# Nanobody variants against a YunG family protein

The target was a YunG family protein from Bacillales.

Target sequence: MNNINHEKILKALFEAWSIESSSKWTVSNPASGQCGVTAIVIQEIFGGEIVRTKISDGAWHYYNEIHHRRYDFTESQFDVAPQYEDIRSTREEAFSDTNLDQYTYLIKSFKNALGMV

Starting nanobody, numbered sequentially along the chain: QVQLVESGGALVQPGGSLRLSCAASGFTSSLALARWYRQAPGKEREWVAGMVLSISRASYEDSVKGRFTISRDDARNTVYLQMNSLKPEDTAVYYCNVYAVEPYWGQGTQVTVSS

This is the structural model for those sequences.
Amino acid sequence: MNNINHEKILKALFEAWSIESSSKWTVSNPASGQCGVTAIVIQEIFGGEIVRTKISDGAWHYYNEIHHRRYDFTESQFDVAPQYEDIRSTREEAFSDTNLDQYTYLIKSFKNALGMV
Amino acid sequence: QVQLVESGGALVQPGGSLRLSCAASGFTSSLALARWYRQAPGKEREWVAGMVLSISRASYEDSVKGRFTISRDDARNTVYLQMNSLKPEDTAVYYCNVYAVEPYWGQGTQVTVSS
């Protein structure tokens, strides 16, 4: 079973995330508000499924399942990790959490941080 | 196996300086994010400074800007917090936090600013 390079992906995401990929971005919490747009970009590049779980305020939290493994690349935004239910979701559902400008920014900046041309 | 060890906490007079260290060991890979937090007695833990390590982007909480500097030494896998112009309100236990694929915390080091 092929594994993605979780650490390399996280390093690239921390470099790429900004106020342009989420209005909730802060220097102390760069992953804040990034879950939908990040799940979409990760699926676009690495494949797999988008999955979701409800968090304590009733909102949906989006993340990835790749080769039957859970990856929550935006887990660092939470003080306490969510209870992961891994509910099947879609690109369309995750996109309700973002917009075209944020997506366009993140996919470009993340590819650049990974060294993809 | 992964360990973070903070050091450098001490008792110091107002206006003094301290340098905190956070030595990381047991990591087989690069760290992505390093942060310093502090917790005063009876208070919630608060963020103080952070660095996105791949690009050395430093950031600071407003009350420490200009007085504190976060830095790193990749050869020693160590992150530092230089604290200048210390005030009594800086008295706290200071914690190092790093992120690789999951968060890791140090045990904390006590800084006391008192005459």
């Amino acid at each position: 079973m092929n594994n993605i390079n979780h650490e390399k992906i996280l390093k690239a995401l921390f470099e790429a995330w900004s106020i342009e990929s989420s209005s909730k971005w802060t220097v102390s919490n760069p992953a804040s508000g990034q879950c939908g747009v990040t799940a979409i970009v990760i699926q676009e590049i690495f494949g797999g499924e988008i999955v979701r779980t409800k968090i304590s305020d009733g909102a949906w939290h989006y993340y990835n399942e790749i080769h039957h493994r859970r990856y929550d690349f935006t887990e660092s935004q939470f003080d306490v990790a969510p209870q992961y239910e891994d509910i099947r979701s879609t690109r369309e559902e995750a996109f309700s959490d973002t917009n075209l400008d944020q997506y366009t920014y993140l996919i470009k900046s993340f590819k650049n941080a990974l060294g993809m041309v | 196996q992964v360990q973070l060890v903070e050091s450098g906490g001490a008792l110091v007079q107002p206006g003094g300086s301290l340098r905190l260290s956070c030595a990381a060991s047991g990591f087989t890979s690069s760290l992505a994010l390093a942060r310093w937090y502090r917790q005063a007695p009876g208070k919630e833990r608060e963020w103080v400074a952070g660095m996105v390590l791949s690009i050395s982007r430093a950031s600071y909480e407003d009350s420490v800007k200009g007085r504190f500097t976060i830095s790193r030494d990749d050869a020693r896998n160590t992150v530092y917090l230089q604290m200048n112009s210390l005030k009594p309100e800086d008295t706290a236990v200071y914690y190092c936090n790093v992120y690789a694929v999951e968060p890791y915390w140090g045990q904390g080091t006590q800084v006391t600013v008192s005459s």

All structures and binding outcomes here came from computation rather than experiment.

## 1. Ser30→Pro and Val101→Met

These replacements were predicted to weaken binding, and the starting design remained the parent. In CDR1, Ser30 had rested against target Lys11, while Val101 in CDR3 had touched target His6 and Glu7. The variant could not be placed reliably on the target. Proline restricts the backbone and may have distorted CDR1, but the pair did not isolate that effect.

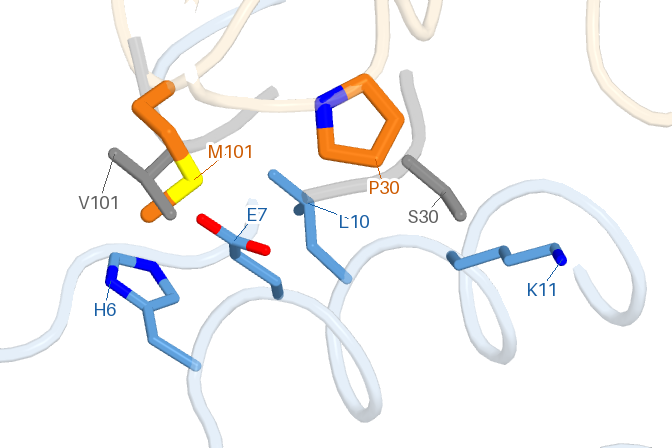
Ser30→Pro and Val101→Met near target His6, Glu7, Leu10 and Lys11, with old side chains gray, new ones orange and target residues blue. Dashes in these pictures mark polar contacts in a single prediction; the discussion ignores those that don't recur across predictions.

## 2. Val52→Ile

Val52→Ile was expected to raise affinity and was carried forward. This CDR2 valine had touched only target Phe14, whereas isoleucine also reached Trp25, Val27 and Pro30. Its extra carbon probably filled hydrophobic space between the target's helix and loop. Binder Leu33 also gained contact with target Pro30, although framework Trp47 lost target Val27.

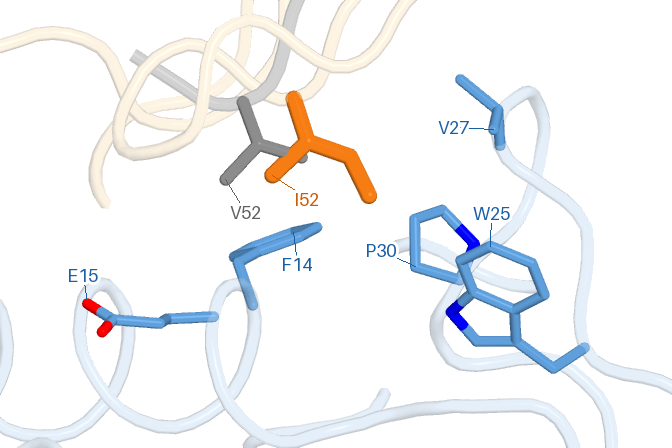
Val52→Ile with target Phe14, Trp25, Val27 and Pro30.

## 3. Ser59→Val

Relative to the parent, Ser59→Val made a far poorer predicted binder and was dropped. Ser59 in CDR2 had lain against target Val27, and the variant had no dependable binding geometry. A hydrophobic neighbor might seem to invite valine, but this spot may have needed serine's small size or its hydroxyl.

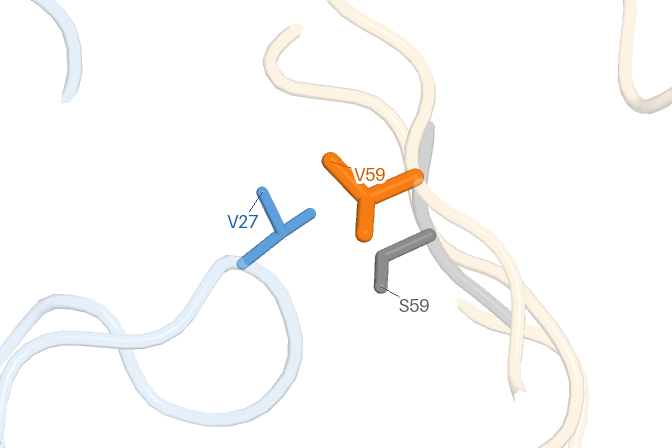
Ser59→Val beside target Val27.

## 4. Leu33→Tyr and Tyr99→Asp

Predicted affinity declined steeply with this pair, so the parent stayed. Leu33 in CDR1 had contacted target Phe14 and Pro30, and Tyr99 in CDR3 had covered target Leu10, Phe14 and Ser76. No convincing complex emerged. Trading an aromatic ring for a charge beside hydrophobic residues was plausibly costly, though either replacement could have contributed.

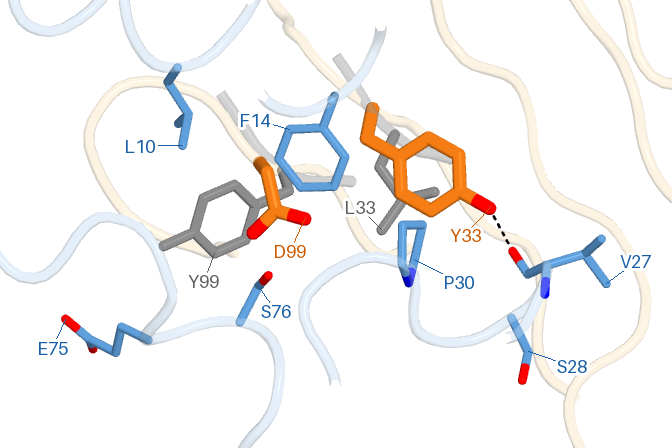
Leu33→Tyr and Tyr99→Asp near target Leu10, Phe14, Pro30 and Ser76.

## 5. Leu33→Trp and Arg57→Glu

Together these were expected to raise affinity greatly, and the variant became the parent. Trp33 kept leucine's contacts with target Phe14 and Pro30, added Ser28 and Asn29, and hydrogen-bonded to the Val27 backbone. A broad ring carrying an NH donor seemed well suited to this loop, even though binder Arg35 lost its hydrogen bond to the target Ser28 backbone. In CDR2, Arg57 had touched target Trp25 and Val27, while glutamate retained only Val27.

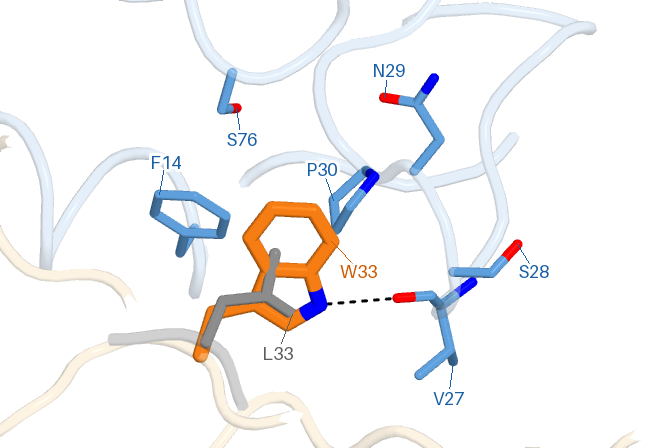
Leu33→Trp with target Phe14, Val27, Ser28, Asn29 and Pro30.

## 6. Ser30→Glu and Ile55→Thr

This pair made a better predicted binder than the parent and was kept. Ser30 had by then been hydrogen-bonded to target Lys11; glutamate lay along that lysine and formed a salt bridge. In CDR2, Thr55 touched target Glu15 as isoleucine had. Both the charge pairing and a more polar neighbor for Glu15 could have helped.

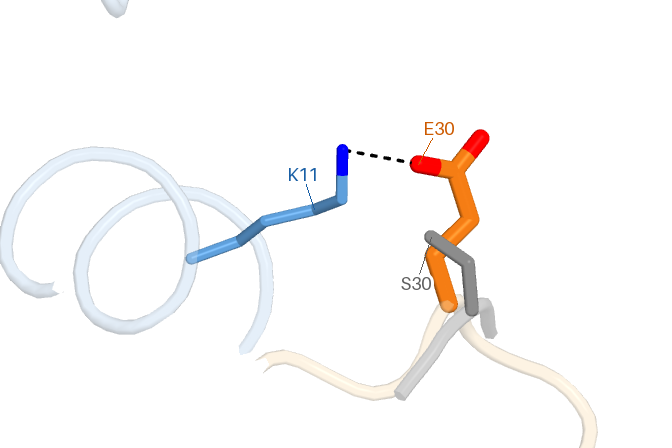
Ser30→Glu beside target Lys11.

## 7. Ala32→Leu and Ser54→Thr

Modelled affinity improved, and both replacements passed into the parent. Ala32 in CDR1 had reached only target Phe14, but leucine spanned Leu10, Lys11 and Phe14 along the helix. Ser54 in CDR2 had touched target Glu15; threonine contacted both Phe14 and Glu15 and hydrogen-bonded to their backbone. The gain probably reflected fuller hydrophobic coverage, better polar anchoring, or both.

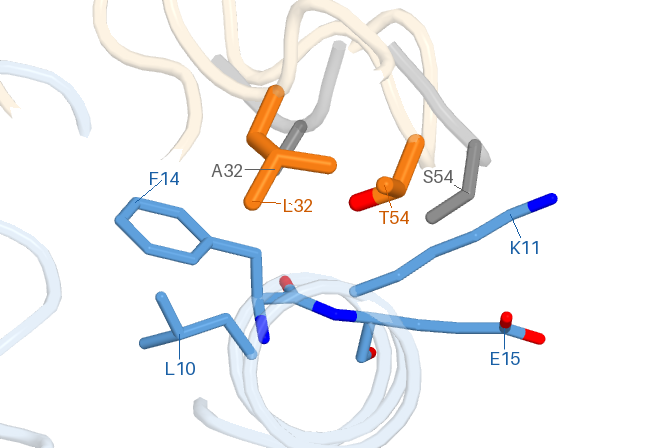
Ala32→Leu and Ser54→Thr with target Leu10, Lys11, Phe14 and Glu15.

## 8. Ala58→Thr

Ala58→Thr was expected to leave affinity essentially intact and was not adopted. Both side chains at this CDR2 position only grazed target Val27, so the added hydroxyl and methyl apparently had little to engage.

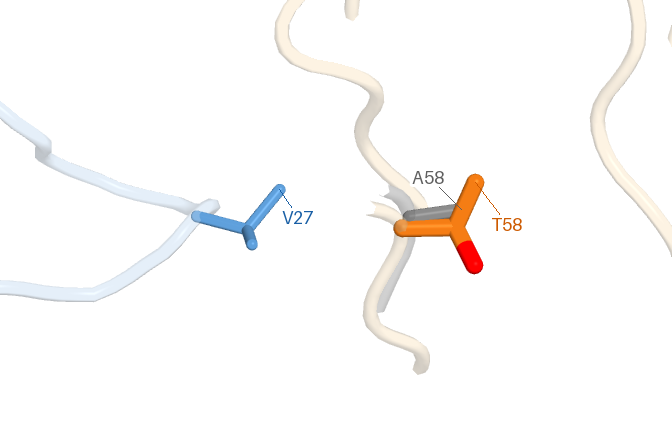
Ala58→Thr near target Val27.

## 9. Ser29→His and Pro103→His

These made a roughly equivalent predicted binder, and the parent was retained. His29 in CDR1 reproduced serine's contact and hydrogen bond with target Glu7. Pro103 in CDR3 had lacked a steady partner, whereas histidine met target Ser76 and hydrogen-bonded to its backbone. Binder Glu30 gained a backbone hydrogen bond to target Glu7, but their negative charges came close, and binder Val101 lost contact with that residue. Gains and costs may have cancelled.

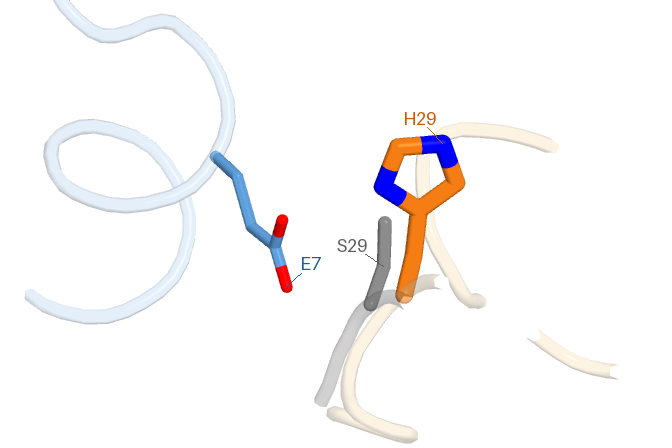
Ser29→His beside target Glu7.

## 10. Ser29→His and Val101→Met

Predicted affinity showed no real departure from the parent, which stayed in place. His29 again preserved the hydrogen bond to target Glu7, and Met101 extended valine's Glu7 contact to target His6. Binder Glu30 once more gained a backbone hydrogen bond to target Glu7 while approaching its like charge. That methionine was tolerated here cast further suspicion on proline in the first variant.

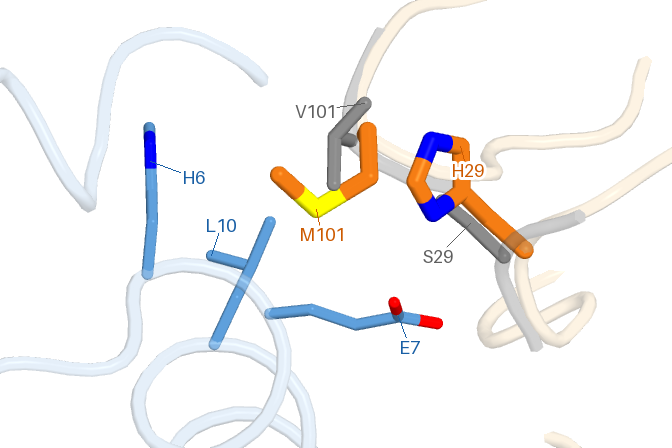
Ser29→His and Val101→Met with target His6, Glu7 and Leu10.

## 11. Leu32→Phe and Thr54→Met

This pair was expected to lower affinity sharply and was discarded. Phe32 kept leucine's partners and added target Glu7. Met54 touched target Lys11 and Glu15, but lost threonine's Phe14 contact and its hydrogen bonds to the target backbone. Binder Trp33 also lost contact with target Ser76. The missing hydroxyl was a likely cause, although the bulkier ring at 32 may also have fitted poorly.

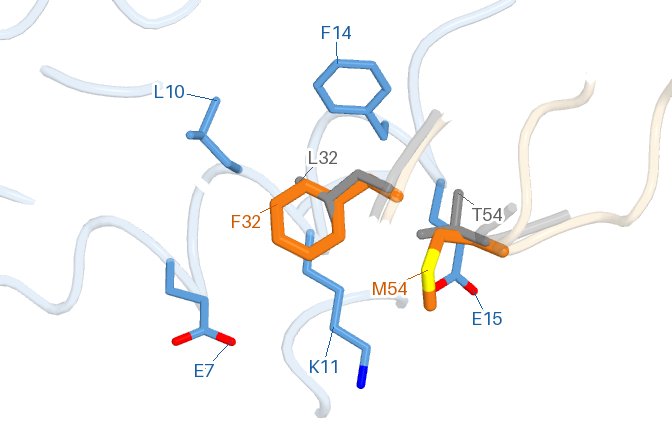
Leu32→Phe and Thr54→Met with target Glu7, Leu10, Lys11, Phe14 and Glu15.

## 12. Ser29→Tyr and Ser59→Trp

Compared with the parent, this was a much poorer predicted binder and was set aside. Ser29 had hydrogen-bonded to target Glu7, and Ser59 had adjoined target Val27; with both enlarged, the binder's placement became uncertain. The result agreed with limited room at 59, without ruling out a cost from Tyr29.

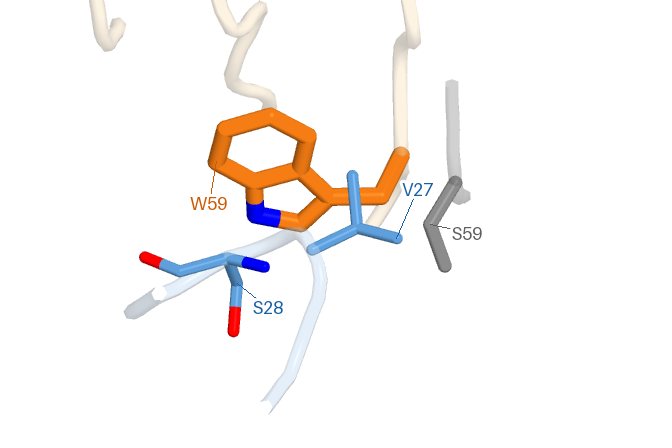
Ser59→Trp near target Val27 and Ser28.

## 13. Val101→Met and Pro103→His

Computed affinity stayed about level, and neither replacement was kept. Met101 reached target His6 and Leu10 as well as Glu7, and His103 again hydrogen-bonded to the target Ser76 backbone. Binder Glu30 and Arg35 gained hydrogen bonds, but Ser29 lost its bond to target Glu7, and Thr54 lost its hold on target Phe14. The interface seemed to exchange contacts without net benefit.

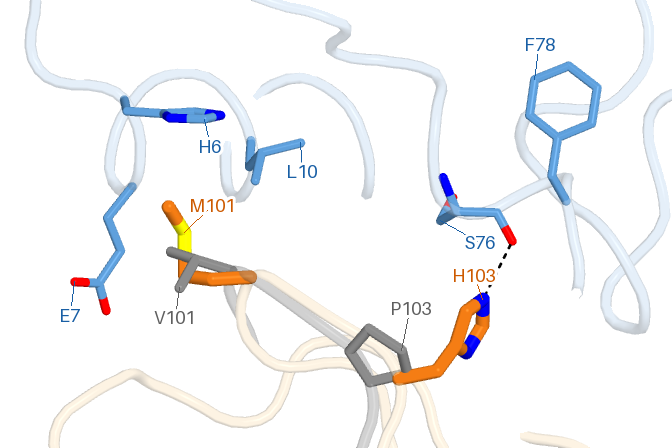
Val101→Met and Pro103→His with target His6, Glu7, Leu10 and Ser76.

## 14. Ala58→Thr and Val101→Met

These were expected to leave affinity much as it was, so the parent stood. Thr58, like alanine, only brushed target Val27, and Met101 again added target His6 and Leu10. A hydrogen bond to target Glu7 shifted from binder Ser29 to the Glu30 backbone. Longer reach from 101 apparently offered little.

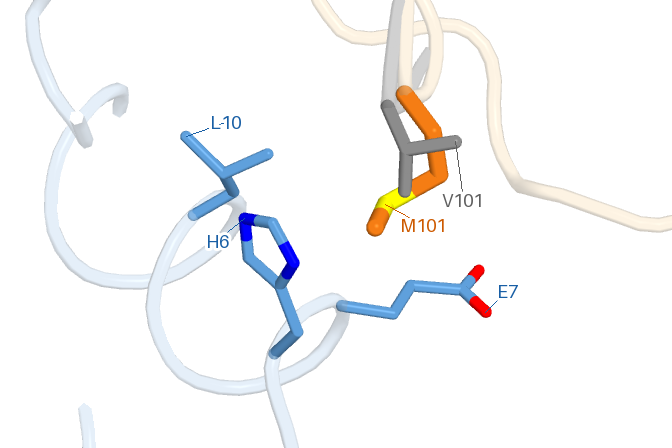
Val101→Met with target His6, Glu7 and Leu10.

## 15. Leu32→Val and Thr54→Tyr

This pair made a far poorer predicted binder and was not carried forward. The shorter Val32 kept target Lys11 and Phe14 but no longer reached Leu10. Tyr54 touched target Lys11 and Glu15, giving up Phe14 and the backbone hydrogen bonds. Its hydroxyl presumably sat too far out to substitute for threonine's, though the two losses could not be separated.

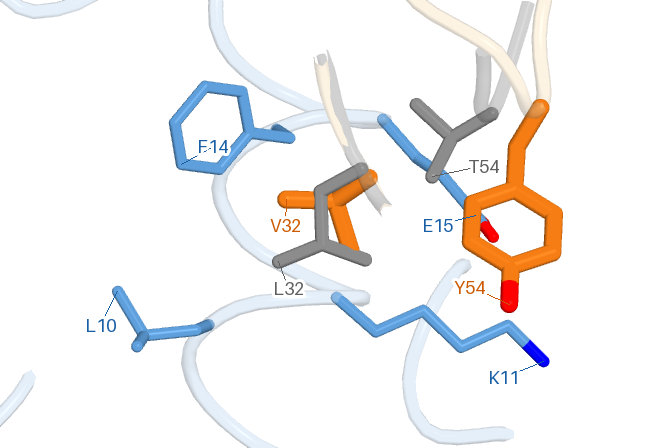
Leu32→Val and Thr54→Tyr with target Leu10, Lys11, Phe14 and Glu15.

## 16. Glu57→Arg and Ala58→Thr

Predicted affinity hardly moved, and the parent was unchanged. Glu57 now touched target Trp25, as did the restored arginine, while position 58 remained marginal to target Val27. Since Ala58→Thr alone had been neutral, charge at 57 seemed unimportant, pointing to Trp33 as the main source of the fifth variant's gain.

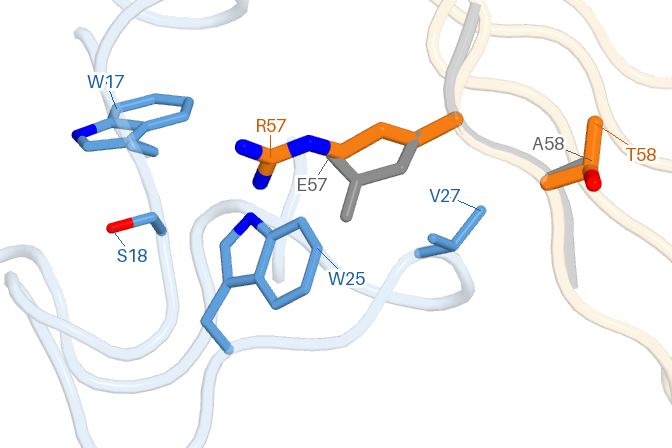
Glu57→Arg and Ala58→Thr near target Trp25 and Val27.

## 17. Leu32→Glu and Ser59→Leu

These replacements were expected to reduce affinity severely and were dropped. Leu32 had covered target Leu10, Lys11 and Phe14, and Ser59 had met target Val27, but the variant found no trustworthy arrangement. Glutamate would have put charge against a largely hydrophobic patch, and leucine again enlarged position 59. Either might have sufficed.

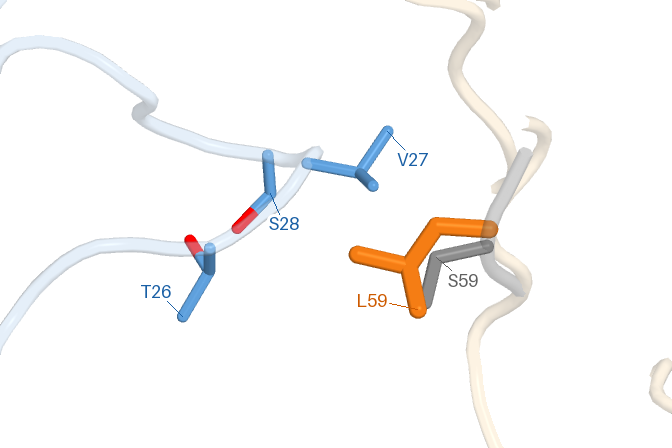
Ser59→Leu near target Thr26, Val27 and Ser28, with the variant laid onto the earlier design's pose.

## What the predictions favored

The seventh variant was the best overall, with a confidently modelled interface and far stronger predicted binding than the start. It carried Ser30→Glu, Ala32→Leu, Leu33→Trp, Val52→Ile, Ser54→Thr, Ile55→Thr and Arg57→Glu.

Final sequence: QVQLVESGGALVQPGGSLRLSCAASGFTSELLWARWYRQAPGKEREWVAGMILTTSEASYEDSVKGRFTISRDDARNTVYLQMNSLKPEDTAVYYCNVYAVEPYWGQGTQVTVSS

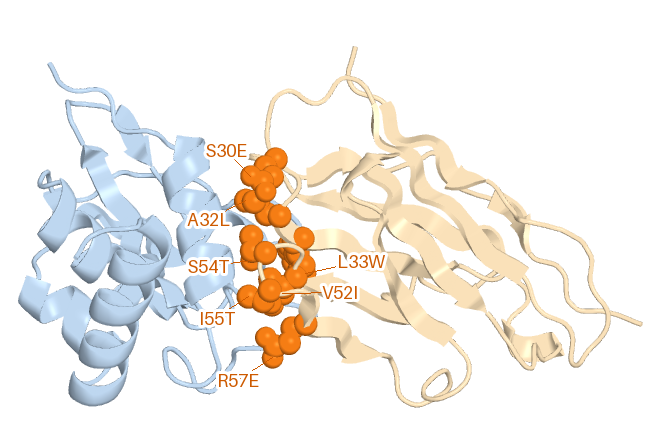
The final complex, with the target pale blue, the binder pale orange and side chains that differ from the start as orange spheres.

The predictions favored hydrophobic coverage of target Phe14 and the neighboring Trp25–Pro30 loop. On the binder, that meant leucine at 32, isoleucine at 52, the retained Tyr99, and tryptophan at 33, which also hydrogen-bonded to the loop backbone. Polar partners along the target helix completed the interface: a hydrogen-bonding residue at 29 for Glu7, glutamate at 30 for Lys11, and compact threonines at 54 and 55 by Glu15, with Thr54 engaging the backbone.

The replacements tried at binder positions 57, 58, 101 and 103 appeared to matter little, even when they added contacts. The clearest thing to avoid was enlarging Ser59, since every variant that did so fared far worse. On evidence from paired replacements only, the predictions also disfavored proline at 30, bulky residues at 54, departures from leucine at 32, and acidic side chains at 32 or 99.